Substitutions in a nanobody against a DUF503 domain-containing protein

The target was a DUF503 domain-containing protein from Armatimonadota.

Target sequence: MHIGTLTIVLYLHDTESLKDKRQIIKSLIETTRNKFNISIAEIDDLDKWRKATLGVACVANEVAHVNRVLDKVLDVIESNPAVDVGEVALEML

Starting nanobody sequence: EVQLVESGGGLVQPGGSLRLSCAASGRPLSKLAMAWYRQAPGKGRELVAGILRSGGTNYADSVKGRFTISRDNAKNTLYLQMNSLRPEDTAVYYCVAARYVYMDGTFDPDGAGTYWGQGTLVTVSS

Backbone model:
Amino acid sequence: MHIGTLTIVLYLHDTESLKDKRQIIKSLIETTRNKFNISIAEIDDLDKWRKATLGVACVANEVAHVNRVLDKVLDVIESNPAVDVGEVALEML
Amino acid sequence: EVQLVESGGGLVQPGGSLRLSCAASGRPLSKLAMAWYRQAPGKGRELVAGILRSGGTNYADSVKGRFTISRDNAKNTLYLQMNSLRPEDTAVYYCVAARYVYMDGTFDPDGAGTYWGQGTLVTVSS
């Protein structure tokens, strides 16, 4: 059993309220979750208007499969025009 | 897929300077953390300098004040300016790129999403 995680820092440059940020992040999470068999949530910076930190987890029987899924997840998140992706950290458990 | 090609290595006298370049393709450098590693004969690979996606830099203690890492996102090129070169700086220098880093900003040389160039030789000798 292989578990891979991403921790993804996001910046939101056009938000004017915490409500605006939450709508963008909720939509991004739901869109990403619908495309992949993963767990995804906002895990830090919950009180910030212009920053969010997401956690992603993927489980599979092969490291190569976990890596492929997480690469594609990151591609989807990076393609969203409402966010700018900062640091991305990977961990294999 | 990311491809990295180093250039600018050569023979230089102690106290001299060189600038290494690393041309990247396949992804914009703005979406990668980048580093220079080096390997002296008979030794392991060691981190020389790194630059995060955010632009934050770090340096090995042995090169602080002498080497400067930088990038030009428009040219998709990473640089290492090496000043006050010493014989112990003699090594093959590798450009490294990663989509991911560990939480402390370090690279896993065998990690997922890590790409290596072929290296460029720097020799510092009289």

All structures and binding effects described here were predicted by computation rather than measured.

Step 1. When the binder was edited by L52->N + R99->K (numbered sequentially along the chain), it was predicted to bind less strongly. In the starting design, L52 in CDR2 rested against target E87, while R99 in CDR3 formed salt bridges with D71, D75 and E78 on a target helix and lay against its L74. Lysine kept the charge but lacked the broad guanidinium group that lets arginine span several carboxylates. The variant could not be placed reliably, and the start remained the parent sequence, the best design so far.

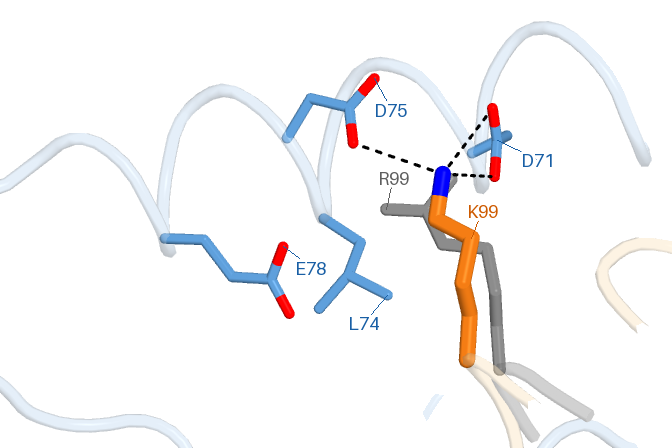
R99->K near target D71, L74, D75 and E78, with the old side chain in gray, the new one in orange and target residues in blue. The close-ups each come from a single predicted structure, whose polar contacts are dashed; the discussion ignores those that don't recur across predictions.

Step 2. The predicted affinity with K31->A + Y100->N declined from that of the parent sequence. Binder K31 in CDR1 had only grazed target E78, whereas Y100 in CDR3 had nestled against target L6, V88 and L90 and hydrogen-bonded to D71. No dependable complex emerged. Asparagine was probably too small and polar for that hydrophobic patch, although the two substitutions were not separated.

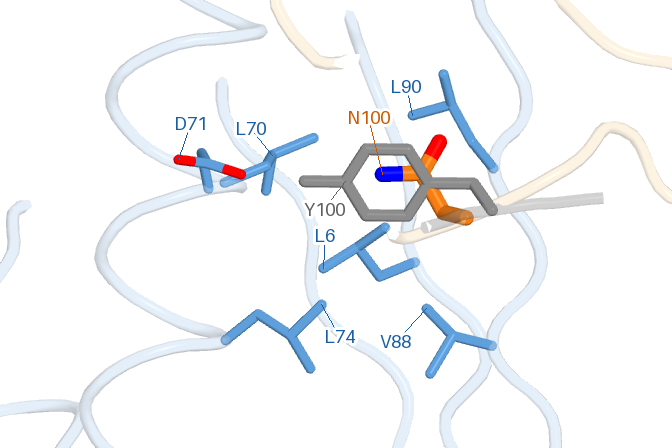
Y100->N among target L6, L70, D71, L74, V88 and L90.

Step 3. The verdict on Y100->K + V101->W was that modelled binding worsened. The backbone of binder V101 in CDR3 had hydrogen-bonded to the backbone of target strand residues V88 and L90. A charge in place of the ring may have suited the hydrophobic patch poorly, and bulky tryptophan may have disturbed the backbone pairing. The variant's placement was too uncertain to tell.

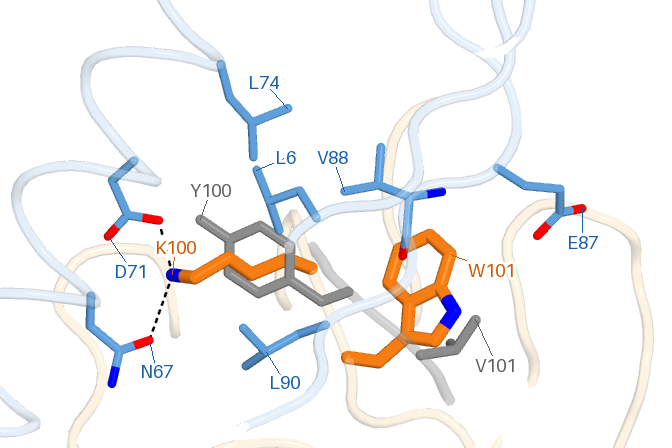
Y100->K + V101->W with target L6, N67, D71, L74, E87, V88 and L90.

Step 4. With R99->Y alone, the binder was expected to hold the target less strongly, and no reliable binding mode was found. Tyrosine offered a ring and a hydroxyl but no positive charge, so it could not replace the salt bridges to target D71, D75 and E78. This suggested that bulk alone did not satisfy the acidic face of the helix.

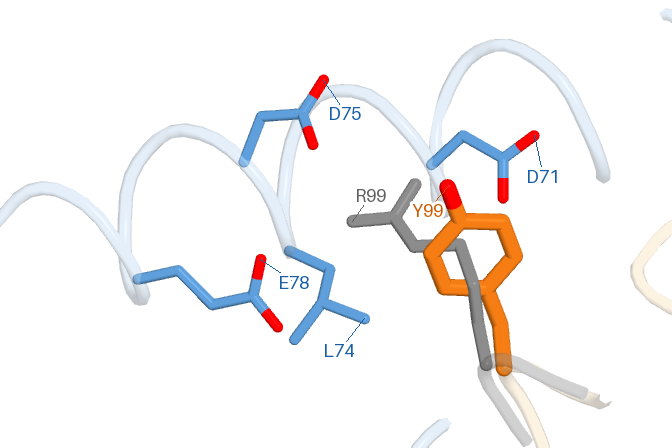
R99->Y, with the variant laid onto the earlier design's pose, beside target D71, L74, D75 and E78.

Step 5. The computed affinity with V101->L + A112->P showed a large improvement over the parent sequence. Binder L101 kept the backbone bonds to target V88 and L90. Further along CDR3, P112 touched target L90 as well as N67, which alanine had already reached. Elsewhere, binder K31 settled against target E78 and binder R99 gained a hydrogen bond to the backbone of target D71, while binder R53 lost a backbone hydrogen bond to target E87. Proline may have stiffened the loop and leucine added nonpolar surface, but their shares were unresolved here. Both were carried forward.

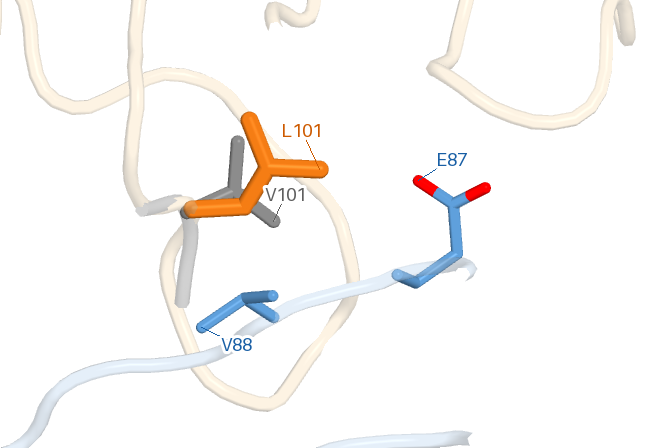
V101->L beside target E87 and V88.

Step 6. For K31->Y + Y100->W, the predicted verdict was much weaker binding. Binder K31 had leaned on target E78, and binder Y100 had fitted among target L6, D71, L74, V88 and L90. The variant had no trustworthy placement. Tryptophan, though aromatic, may have been too large or unable to reproduce the hydrogen bond to D71, but the new ring at binder position 31 could also have contributed.

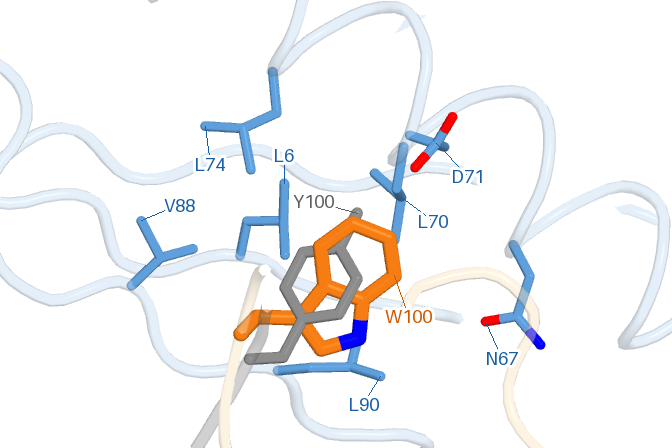
Y100->W among target L6, N67, L70, D71, L74, V88 and L90.

Step 7. Edited by Y100->F + L101->V, the binder was predicted to bind far less strongly. Phenylalanine kept the ring but lacked a hydroxyl to offer target D71, and valine undid part of step 5 at the position paired with target V88 and L90. With no convincing model of the complex, the loss could not be divided between them.

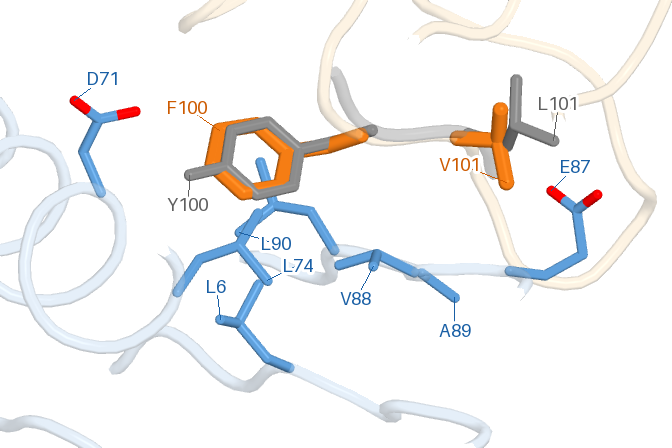
Y100->F + L101->V with target L6, D71, L74, E87, V88, A89 and L90.

Step 8. The modelled affinity with K31->R showed no real departure from the parent sequence. Arginine lay against target E78 just as lysine had, so either long, basic side chain seemed adequate for this CDR1 contact. The parent sequence kept K31.

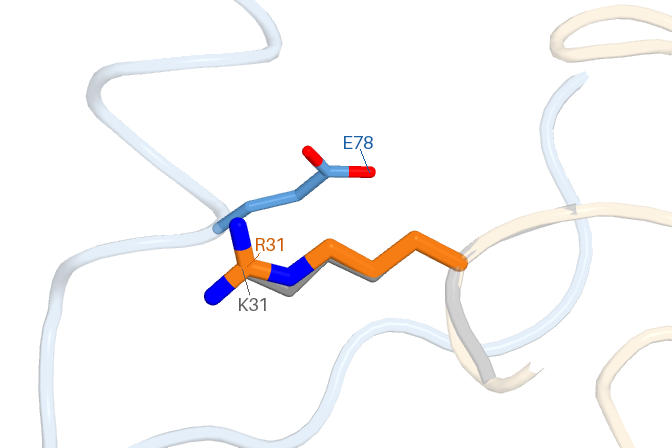
K31->R beside target E78.

Step 9. The verdict on R53->K + R99->K was that computed binding worsened greatly. Binder R53 in CDR2 had formed a salt bridge with target E78 and lain along G86 and E87, while binder R99 had engaged the acidic helix. Both charges were preserved, yet the binder no longer had a well-defined position. Arginine's reach and hydrogen-bonding geometry therefore appeared to matter at one or both sites.

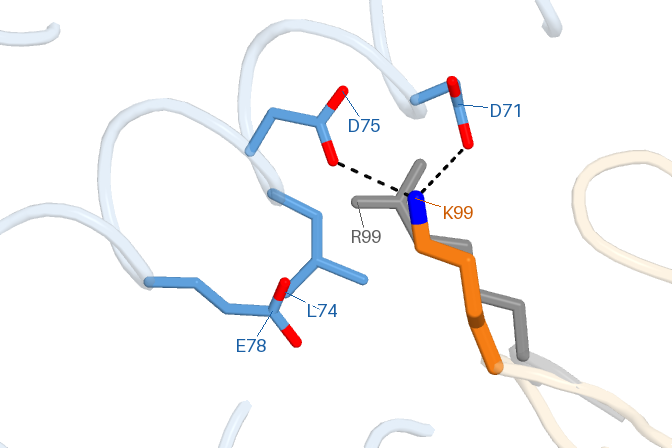
R99->K facing target D71, L74, D75 and E78.

Step 10. Once edited by L32->N, the binder was predicted to bind more strongly. Neither residue at this CDR1 position made a lasting contact with the target. Binder R53 regained its backbone hydrogen bond to target E87, while binder R27 lost its salt bridge to target D75 and binder K31 its contact with target E78. These shifts did not clearly explain the gain, which may have come through loop shape. N32 joined the parent sequence.

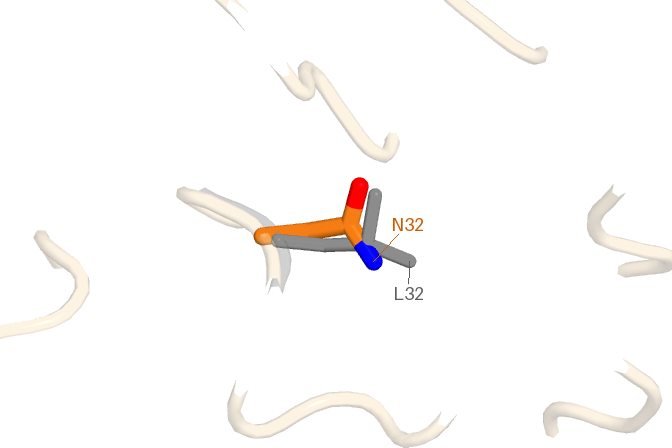
L32->N, with no target residue close enough to be drawn.

Step 11. The expected affinity with L101->V + M103->G fell below that of the parent sequence. Valine kept the backbone pairing with target V88 and L90. Binder M103 in CDR3 had rested on target T7 and E91, whereas glycine made a backbone hydrogen bond to E91, and binder Y100 no longer packed against target D71. The new bond apparently did not make up for trimming two nonpolar side chains.

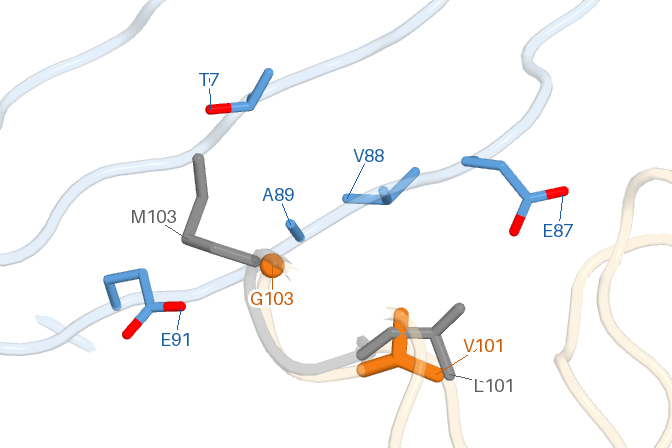
L101->V + M103->G with target T7, E87, V88, A89 and E91.

Step 12. For L52->F + Y100->F, the modelled verdict was a sharp worsening of binding. A larger ring replaced the leucine beside target E87, and binder position 100 again lost the hydroxyl suited to target D71. No reliable arrangement was found. The resemblance to step 7 pointed toward the hydroxyl, although both steps included a second substitution.

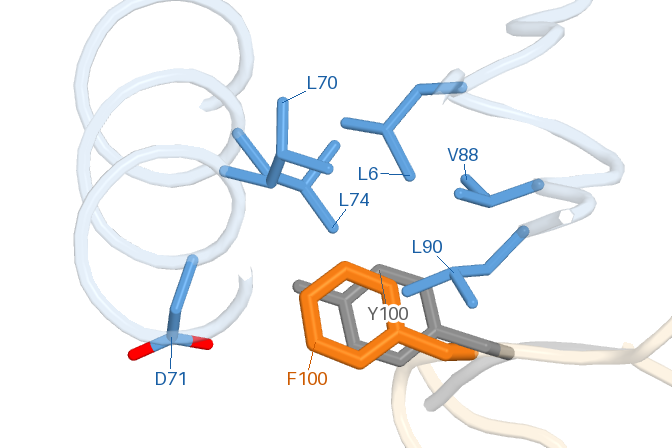
Y100->F among target L6, L70, D71, L74, V88 and L90.

Step 13. With R27->L, the binder was predicted to hold the target far less strongly. In the parent sequence, R27 in CDR1 now formed a salt bridge with target E78, whereas leucine found no consistent contact. Binder R53 gained packing against target E87, and binder Y100 lost its packing against target D71. The acidic helix thus seemed to favor a positive partner from CDR1 as well.

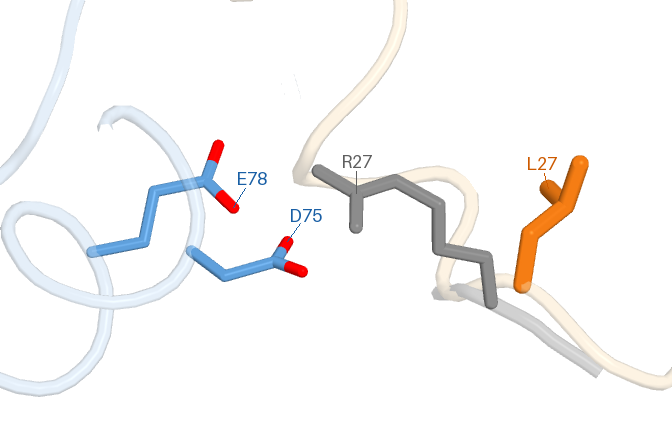
R27->L near target D75 and E78.

Step 14. The computed affinity with L101->V alone declined from that of the parent sequence. Valine kept the backbone bond to target V88 but lost the one to L90, so leucine had a benefit of its own. Valine branches close to the backbone and may have fitted less comfortably against the strand. It had supported the L90 bond at the start and in step 11, however, so that bond was unlikely to be the whole explanation.

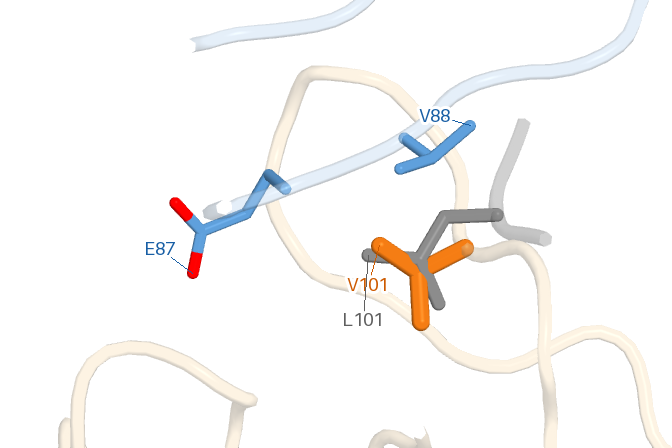
L101->V beside target E87 and V88.

Step 15. The verdict on Y102->F + F107->I was that predicted binding improved. Both lay in CDR3, where position 102 only brushed target A89 and position 107 made no persistent target contact, before or after. Binder R53 gained packing against target V85 and binder L101 against target E87, while binder M103 lost its contact with target T7. The benefit was probably indirect, perhaps a resettling of the loop, and could not be assigned to either substitution. Both entered the parent sequence.

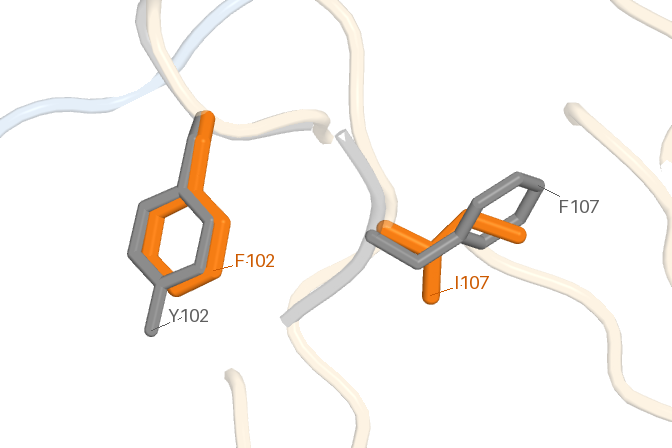
Y102->F + F107->I, with no target residue near enough to be drawn.

Step 16. When edited by Y100->Q, the binder was expected to bind far less strongly. Tyrosine had covered target L6, L74, V88 and L90 while hydrogen-bonding to D71, and the variant could not be positioned with confidence. Glutamine could form hydrogen bonds in principle but had no broad nonpolar face, suggesting that a polar tip alone was insufficient.

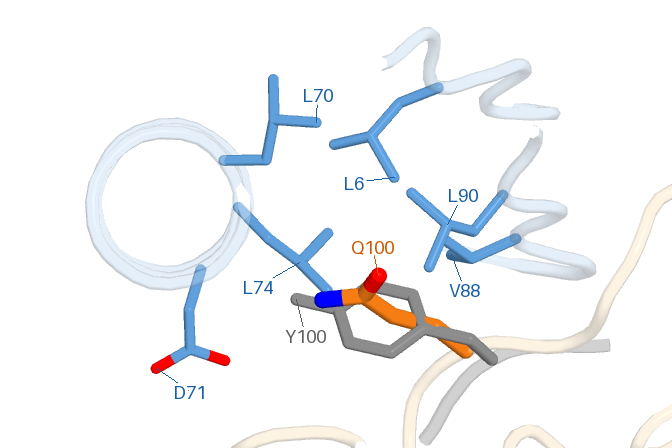
Y100->Q among target L6, L70, D71, L74, V88 and L90.

Step 17. The predicted affinity with R99->L dropped far below that of the parent sequence, and no credible complex emerged. Leucine might have suited target L74, but it could not replace the salt bridges to D71, D75 and E78. As in step 4, an uncharged side chain appeared to leave this acidic cluster poorly matched. The parent sequence stayed unchanged.

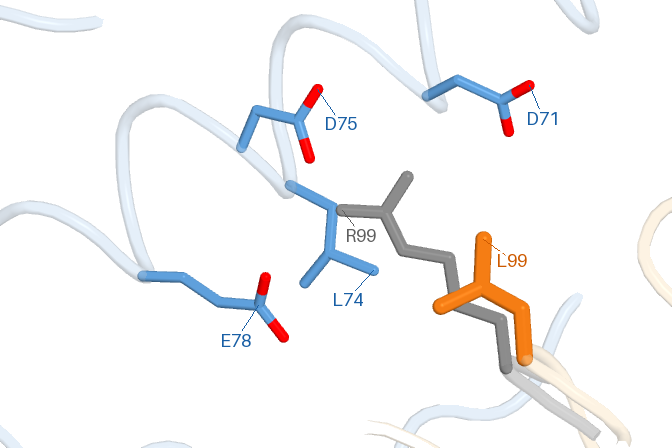
R99->L facing target D71, L74, D75 and E78.

The best design overall came from step 15 and carried L32->N + V101->L + Y102->F + F107->I + A112->P. It was predicted to bind far better than the start, with a confidently modelled interface.

Final nanobody sequence: EVQLVESGGGLVQPGGSLRLSCAASGRPLSKNAMAWYRQAPGKGRELVAGILRSGGTNYADSVKGRFTISRDNAKNTLYLQMNSLRPEDTAVYYCVAARYLFMDGTIDPDGPGTYWGQGTLVTVSS

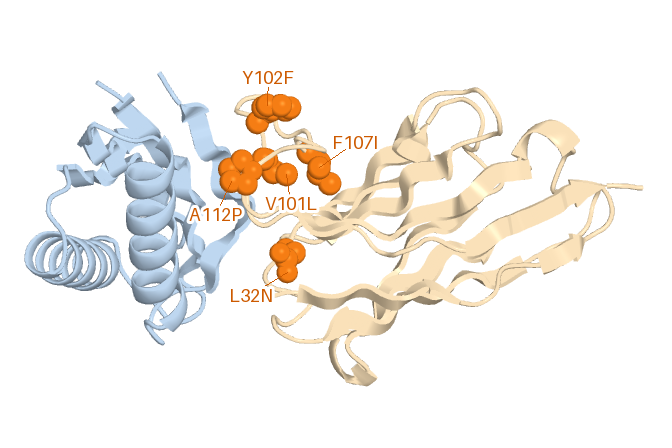
The whole final complex, with the target in pale blue, the binder in pale orange and the side chains that differ from the start as orange spheres.

The predictions favored a binder that met the target's acidic helix with arginines: R99 against target D71, D75 and E78, and R27 and R53 against target E78. At binder position 100 they favored tyrosine, with a ring for target L6, L74, V88 and L90 and a hydroxyl for D71. Along the target strand, they preferred leucine to valine at binder position 101, whose backbone paired with target V88 and L90. Binder L52 and S54 flanked this pairing at target E87, and binder M103 at target E91.

Around that core, the favored binder had proline at 112 against target N67 and L90, together with N32, F102 and I107, which made little or no target contact. Of these four, only N32 was tested alone. The predictions argued most directly against uncharged replacements for binder R27 or R99 and against glutamine at 100. Lysine at 53 or 99, the other replacements tried at 52 and 100, tryptophan at 101 and glycine at 103 also looked best avoided, although that evidence came only from paired substitutions.